Biochemist: The target is an L,D-transpeptidase-like protein from Pseudomonadota: MLAVLLAACSPLQSSSTRTPTIVDAPVSPGRADAILVEKGQRRLSLLQGGRVLKSYKVSLGRNPVGDKLEEGDGRTPEGDYFIDWRKPNSAYYKALHVSYPHRSDYYDAREAGRSPGGAIMIHGLPNKRPNATWMRNIDWTEGCIAVTNTEMDEIWRSVRDGTPIRIVP

The starting binder is a nanobody, numbered sequentially along its chain: EVQLVESGGGLVQPGGSLRLSCAASGFTFDDYIDSWVRQAPGKGLEWIGRIDSDGDTDYNPSLKSLVTISRDNSKNTLYLQMNSLRAEDTATYYCARVDEDGDTGTYIWGQGTTVTVSS

Predicted complex (target, then binder):
Amino acid sequence: MLAVLLAACSPLQSSSTRTPTIVDAPVSPGRADAILVEKGQRRLSLLQGGRVLKSYKVSLGRNPVGDKLEEGDGRTPEGDYFIDWRKPNSAYYKALHVSYPHRSDYYDAREAGRSPGGAIMIHGLPNKRPNATWMRNIDWTEGCIAVTNTEMDEIWRSVRDGTPIRIVP
Amino acid sequence: EVQLVESGGGLVQPGGSLRLSCAASGFTFDDYIDSWVRQAPGKGLEWIGRIDSDGDTDYNPSLKSLVTISRDNSKNTLYLQMNSLRAEDTATYYCARVDEDGDTGTYIWGQGTTVTVSS
Repeated sequence: MLAVLLAACSPLQSSSTRTPTIVDAPVSPGRADAILVEKGQRRLSLLQGGRVLKSYKVSLGRNPVGDKLEEGDGRTPEGDYFIDWRKPNSAYYKALHVSYPHRSDYYDAREAGRSPGGAIMIHGLPNKRPNATWMRNIDWTEGCIAVTNTEMDEIWRSVRDGTPIRIVP
Repeated sequence: EVQLVESGGGLVQPGGSLRLSCAASGFTFDDYIDSWVRQAPGKGLEWIGRIDSDGDTDYNPSLKSLVTISRDNSKNTLYLQMNSLRAEDTATYYCARVDEDGDTGTYIWGQGTTVTVSS
């Protein structure tokens, strides 16, 4: 047997458990009441009543350490925000908008003559590369929080507009 | 150049009603998402709801029975109608606007108007 199977060689198992685990059961529509993004862990968690329903590996902005201060800095913001609207037809599949900048960030930047930036989203992969799951292993955005398209569908169904999101280092 | 200015705040008794306005200027009229947000003393921001370019609204479920958001495009003005006010509705109320069609638009904030609900 060819298998020699050893083949085994092909460790199914192999593909490794390092890949972020997708929970077997899909998250019910509208079930999440909060989102937590842990930047250092590259992890987005959907919560209900303080309990984790499901977690996803995320890509962040290309300069992932430190709070976003201005347009173009490549940083993902930190702080307490909410999901305030959404784009079903994004250049990155689907997108949930994060309410960055905070009012204080907006006025601080305006006083300094700078733009705080905007358009911070949770979104999928680029439409030209819908199956490029390897991108989850690098921080490739300009500040957005990216997941795969399958993961984005789950988040999309689970999160209502108005849902609070906390983004921590 | 672009500006949002809230007005209509003040002192109101419990059970009362109040309509807040948010006047927009300096914007080219286009497809916007407009939101109302509030901050009670010592608390974080709380999302009240939004109105999209088609007039469709969505609300924070905990506030839905108290509030109605509308917009009059001919006056470039967003409204928040609040009814049956309670002391816990004491807060500074802000409006905010973002370009619905852009992936790049900056969120624009008003300066806020304060509502105090007190006997």

How does it sit?

Structural biologist: All structures and outcomes here come from computed predictions, not measurements. The binder's CDR3 lays Tyr107 against target Asp84, His97, Ser99 and Pro101. Binder Ile33, Arg50 and Val98 gather around target Trp85. From the framework, Trp47 covers target Phe82, while Trp109 rests on target His102, Arg103 and Tyr106. This design is the current lead, and each mutant is built on the lead of the moment.

Biochemist: What does p.Asp101Tyr do to binding?

Structural biologist: Binding is predicted to weaken. Binder Asp101, in CDR3, has no stable partner. With tyrosine, the binder cannot be placed reliably, so contacts don't explain the loss.

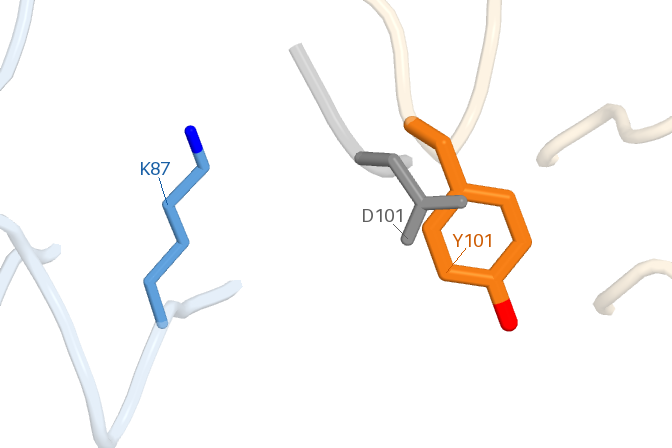
The p.Asp101Tyr swap, with the old side chain gray, the new one orange and target Lys87 blue. These views use one predicted model apiece and draw its polar contacts as dashes; the text goes by what most predictions agree on, which may be fewer bonds.

Biochemist: Is p.Asp58Pro likely to gain or lose affinity?

Structural biologist: Neither; predicted affinity holds, and the lead stays. Binder Asp58, in CDR2, sits near another negative charge, target Asp161. Proline removes that pairing, and the backbone of binder Val2 gains a hydrogen bond to target Arg110, without evident benefit.

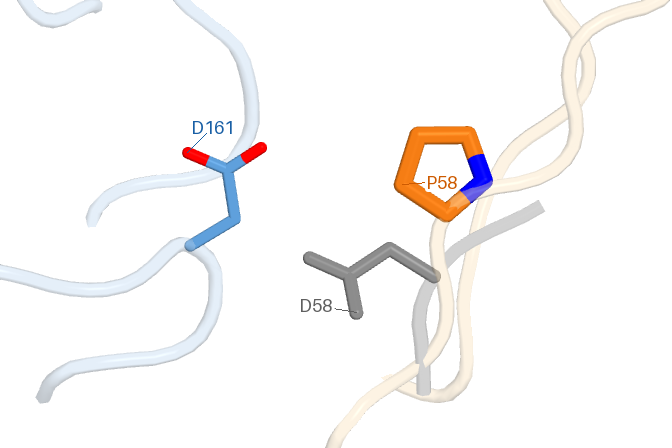
The p.Asp58Pro swap beside target Asp161.

Biochemist: Does p.Asp103Glu improve recognition?

Structural biologist: No, modelled recognition is unaffected. Either acid at this CDR3 position only grazes target Ala119, so the extra length seems to add nothing.

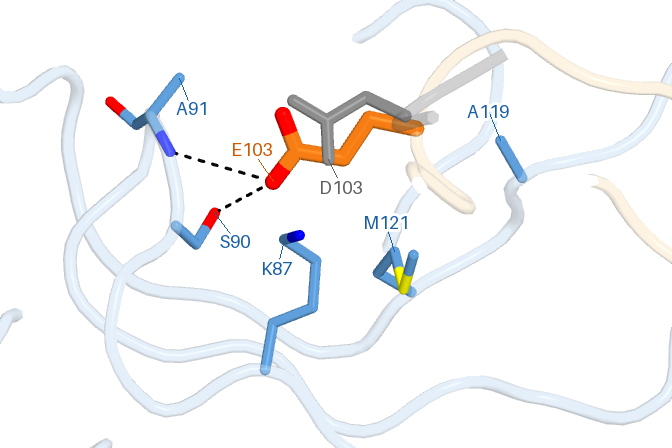
The p.Asp103Glu swap with target Lys87, Ser90, Ala91, Ala119 and Met121.

Biochemist: Is p.Tyr107Trp better than the current lead, worse or the same?

Structural biologist: Worse, by prediction. Binder Tyr107 hydrogen-bonds to target Asp84 while packing against His97, Ser99 and Pro101. Tryptophan is bulkier and lacks the hydroxyl, which may spoil that fit, though the mutant has no trustworthy pose to inspect.

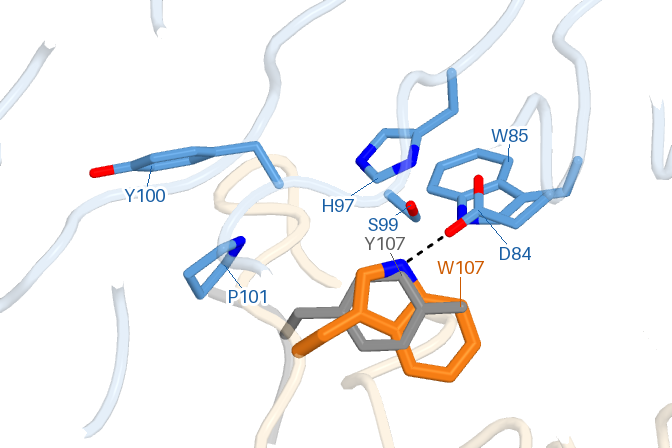
The p.Tyr107Trp swap among target Asp84, Trp85, His97, Ser99, Tyr100 and Pro101.

Biochemist: What consequence does p.Asp58Arg have?

Structural biologist: Essentially none for predicted binding. Reversing the charge could turn repulsion from target Asp161 into attraction, but the arginine hardly meets it.

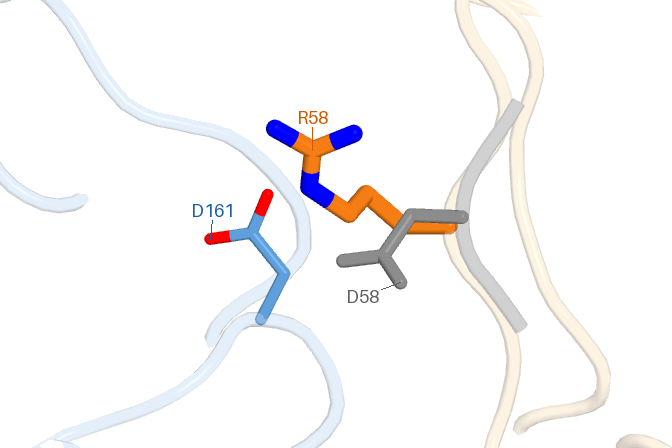
The p.Asp58Arg swap beside target Asp161.

Biochemist: Should p.Val98Ser gain or lose affinity?

Structural biologist: A large gain is predicted, making it the current lead. Binder Val98, in CDR3, leans on target Trp85. Serine keeps that contact and adds a hydrogen bond to it, probably the source of the gain. Binder Thr106 meanwhile loses its packing against target Pro116.

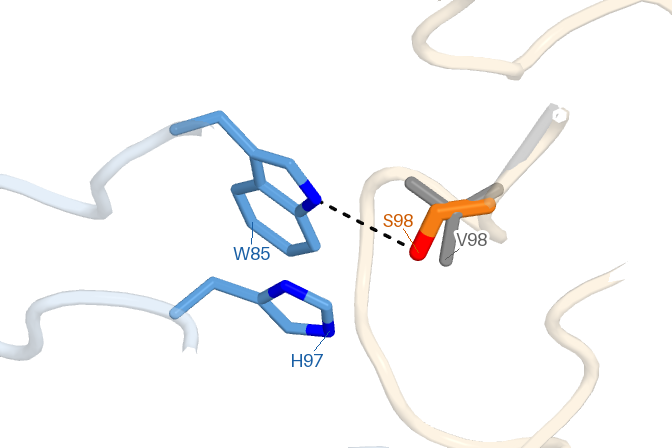
The p.Val98Ser swap with target Trp85 and His97.

Biochemist: Does p.Glu100Thr confer better recognition?

Structural biologist: Yes, predicted recognition improves, and the swap is kept. Binder Glu100, in CDR3, only brushes target Trp85 and Lys87, whereas threonine settles against Trp85. A short, uncharged side chain plausibly suits that ring better.

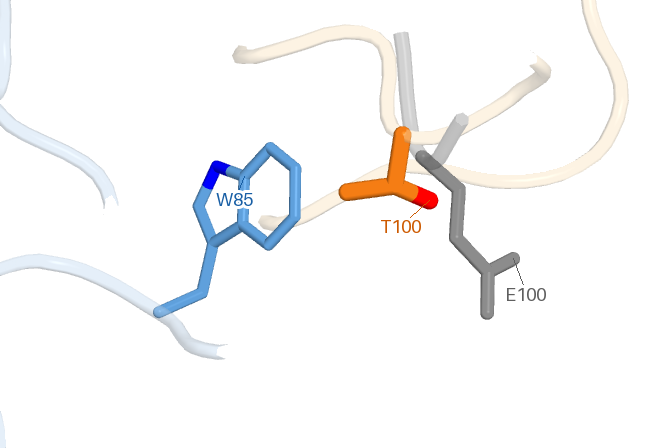
The p.Glu100Thr swap beside target Trp85.

Biochemist: How does p.Thr104Ser compare with the current lead?

Structural biologist: It is predicted to be about the same, so threonine stays. The backbone hydrogen bond between this CDR3 position and target Ala119 disappears, as does binder Tyr107's packing against target Asp84, apparently at little cost.

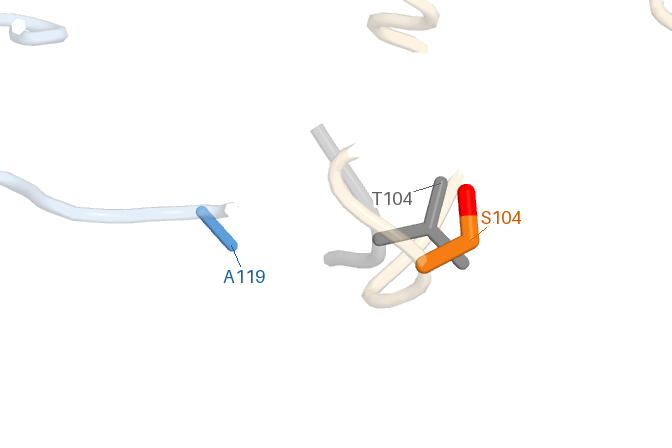
The p.Thr104Ser swap beside target Ala119.

Biochemist: What happens to binding with p.Ile33Val?

Structural biologist: It is predicted to strengthen, and this becomes the current lead. Both side chains at this CDR1 position touch target Trp85. Elsewhere, the backbone of binder Thr100 gains a hydrogen bond to target Lys87, while binder Tyr107 stops packing against target Asp84. The smaller valine may let CDR3 settle differently.

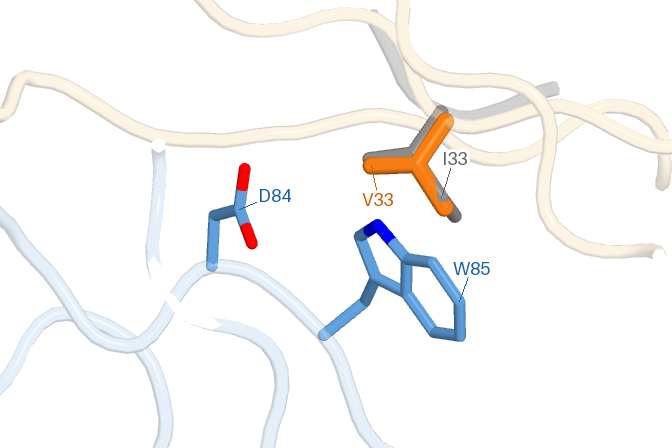
The p.Ile33Val swap with target Asp84 and Trp85.

Biochemist: Would p.Asp54Glu raise or lower affinity?

Structural biologist: Neither is expected. This CDR2 position makes no lasting contact with the target, whichever acid it holds.

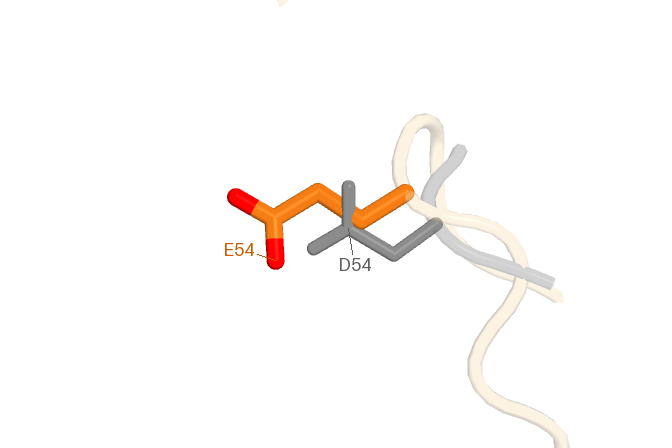
The p.Asp54Glu swap, with no target residue near enough to draw.

Biochemist: Does p.Ser98Phe improve recognition?

Structural biologist: No, modelled recognition worsens sharply. Phenylalanine spreads across target Trp85, His97 and Ala119 but gives up serine's hydrogen bond. Binder Gly105 and Tyr107 regain contacts with target Ala119 and Asp84, yet Tyr107 leaves target Tyr100. The backbone hydrogen bonds from binder Thr100 to target Lys87 and from binder Trp109 to target Tyr107 also go, suggesting that the ring disturbs the wider fit.

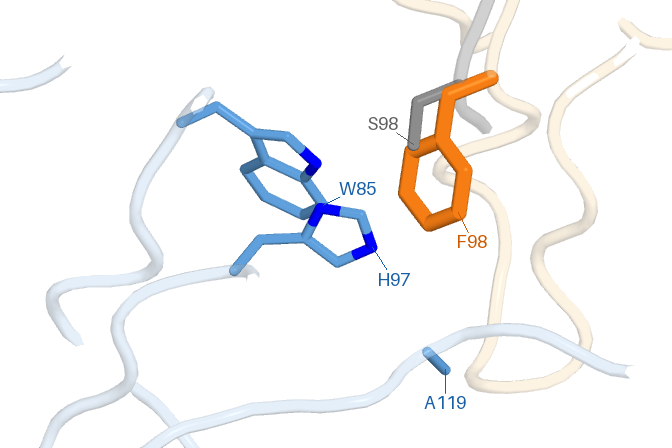
The p.Ser98Phe swap with target Trp85, His97 and Ala119.

Biochemist: Is p.Tyr59Trp better, worse or the same?

Structural biologist: About the same in the predictions. Binder Tyr59, in CDR2, has no regular partner, and tryptophan merely skims target Arg160. Binder Thr100 loses its bond to target Lys87, so that bond alone seems not to be decisive.

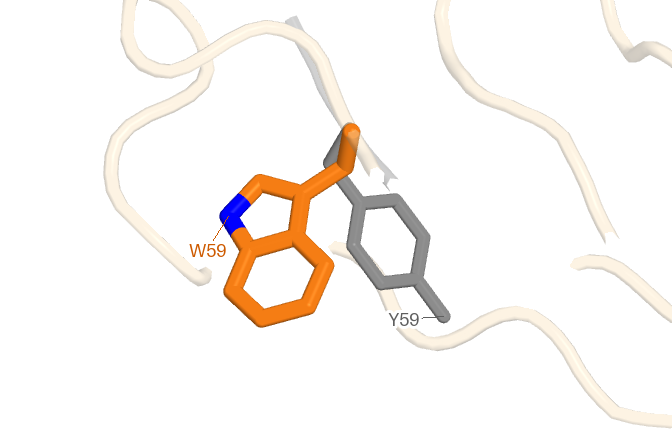
The p.Tyr59Trp swap, with no target residue close enough to show.

Biochemist: What effect does p.Arg50Phe have?

Structural biologist: Predicted binding becomes much weaker. In the current lead, Arg50 of CDR2 forms a salt bridge with target Asp161 and a hydrogen bond to the backbone of target Asp84. Phenylalanine can make neither, and its packing against target Trp85 appears a poor substitute.

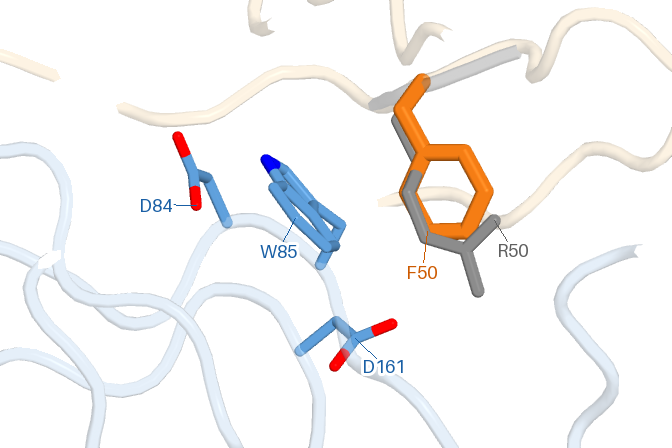
The p.Arg50Phe swap with target Asp84, Trp85 and Asp161, the old binder laid onto the new pose.

Biochemist: Is a mutant combining p.Arg50Lys, p.Ser98Ala and p.Asp99Ser likely to gain or lose affinity?

Structural biologist: It is predicted to lose affinity. Lysine keeps the salt bridge to target Asp161 but not the bond to Asp84's backbone. Alanine loses the hydrogen bond to target Trp85, and binder position 99 scarcely touches that ring either way. Binder Thr100 and Tyr107 also lose contacts with target Lys87 and Tyr100. No single swap can be blamed.

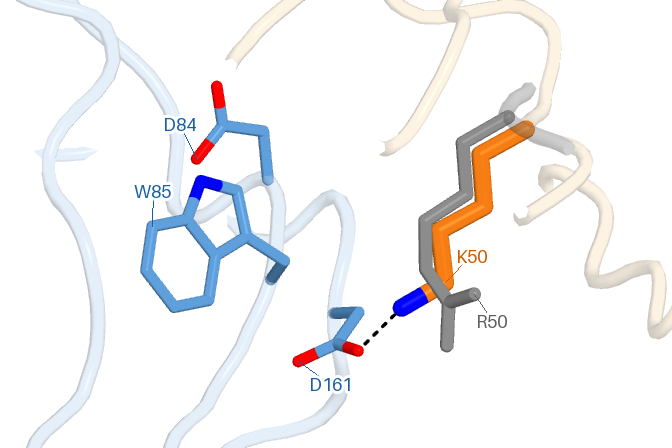
The p.Arg50Lys swap with target Asp84, Trp85 and Asp161.

Biochemist: Does p.Ser98Thr give better recognition?

Structural biologist: No, computed recognition worsens. Threonine still lies against target Trp85, but the hydrogen bond is gone, and new packing of binder Trp47 against target Asp84 doesn't compensate. Perhaps the added methyl turns the hydroxyl away.

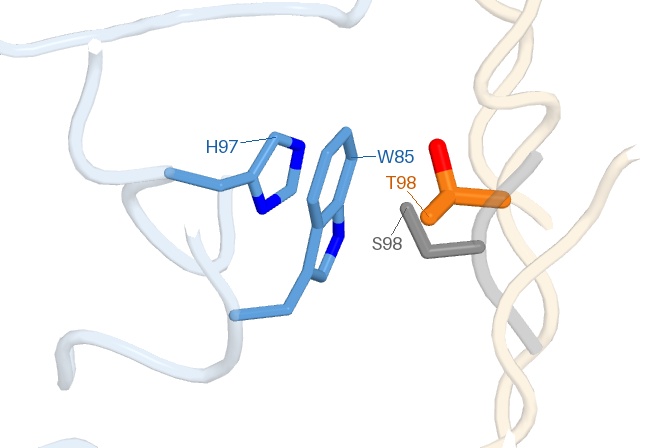
The p.Ser98Thr swap with target Trp85 and His97.

Biochemist: How do p.Asp58Ala, p.Gly102Ser and p.Thr106Arg together compare with the current lead?

Structural biologist: The mutant is predicted to bind better, and all three carry forward. Alanine removes the negative charge near target Asp161. In CDR3, serine hydrogen-bonds to target Lys87, which glycine hardly reaches, while arginine, like threonine before it, finds no steady partner. Binder Gln111 loses packing against target Tyr107. The new bond may help, but the swaps' contributions can't be separated.

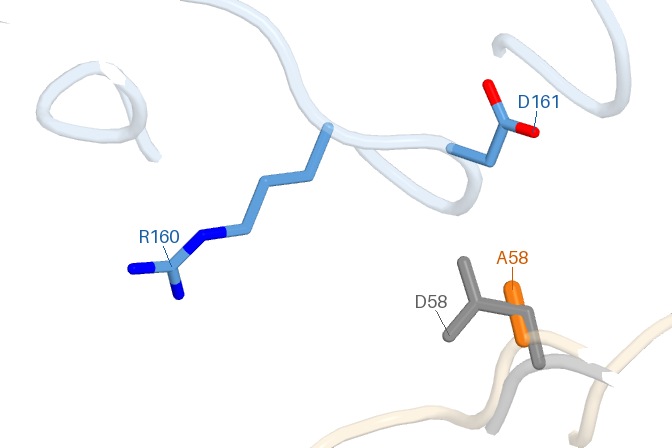
The p.Asp58Ala swap with target Arg160 and Asp161.

Biochemist: What does p.Arg50Phe do to binding in this background?

Structural biologist: Again it is predicted to weaken greatly. The ring contacts target Trp85 and Asp161, and binder Val37 picks up target Phe82, but arginine's salt bridge and hydrogen bond are lost. This acidic spot seems to need a polar partner.

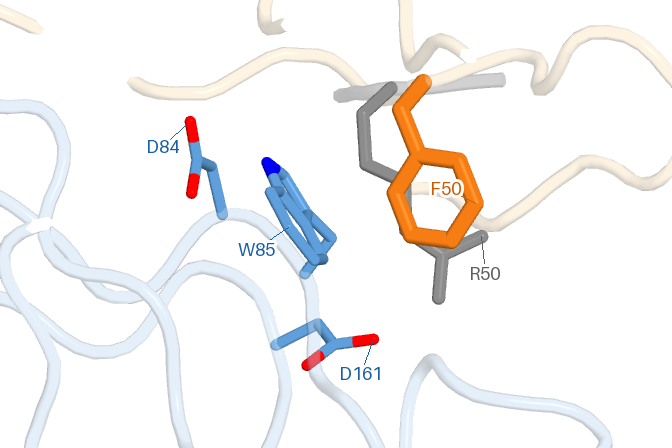
The p.Arg50Phe swap with target Asp84, Trp85 and Asp161.

Biochemist: Is p.Ser102Asp likely to gain or lose affinity?

Structural biologist: Predicted affinity holds, so serine stays. The hydrogen bond to target Lys87 becomes a salt bridge, and binder Gln111 regains packing against target Tyr107. The lysine seems to accept either partner.

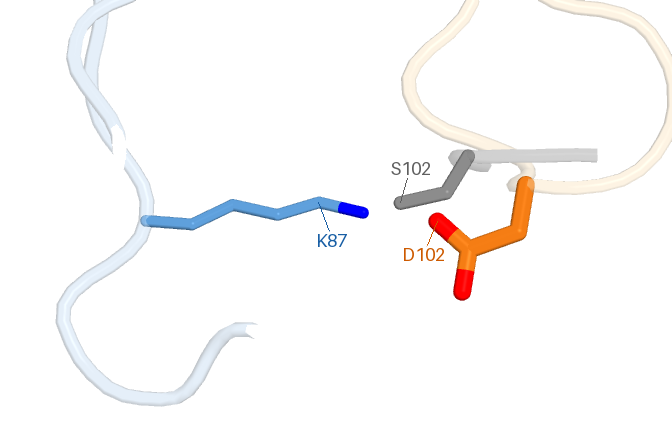
The p.Ser102Asp swap beside target Lys87.

Biochemist: Which design comes out best overall?

Structural biologist: The one carrying p.Ile33Val, p.Asp58Ala, p.Val98Ser, p.Glu100Thr, p.Gly102Ser and p.Thr106Arg. It is predicted to bind far better than the start, with a confidently modelled interface. Its sequence is: EVQLVESGGGLVQPGGSLRLSCAASGFTFDDYVDSWVRQAPGKGLEWIGRIDSDGDTAYNPSLKSLVTISRDNSKNTLYLQMNSLRAEDTATYYCARSDTDSDTGRYIWGQGTTVTVSS

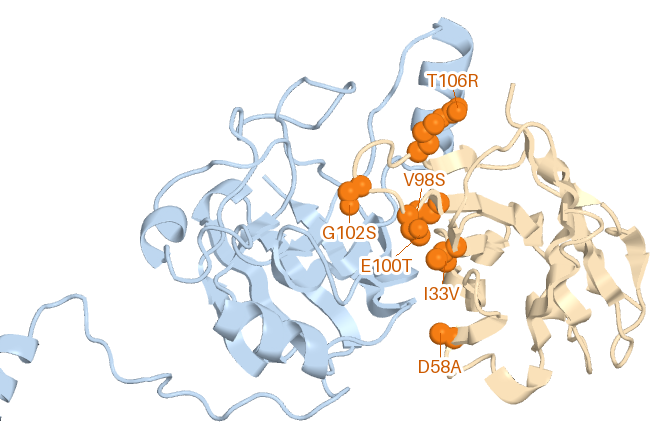
The whole final complex, target pale blue and binder pale orange, with side chains that differ from the start as orange spheres.

Biochemist: So what does this target want from a binder?

Structural biologist: The predictions favor small side chains around target Trp85: valine at binder position 33, threonine at 100 and especially a hydrogen-bonding serine at 98. They favor keeping binder Arg50 for target Asp161 and the Asp84 backbone, and binder Tyr107 for Asp84 and the surface around His97. Serine or aspartate at binder position 102 suits target Lys87. Framework Trp47 and Trp109 supply broad packing, though no swap tests them.

They disfavor bulk or branching at binder position 98, phenylalanine at 50, tryptophan at 107 and tyrosine at 101. The single swaps at 54, 58, 59, 103 and 104 change little. Near target Trp85, extra aromatic packing appears not to repay the loss of well-placed polar contacts.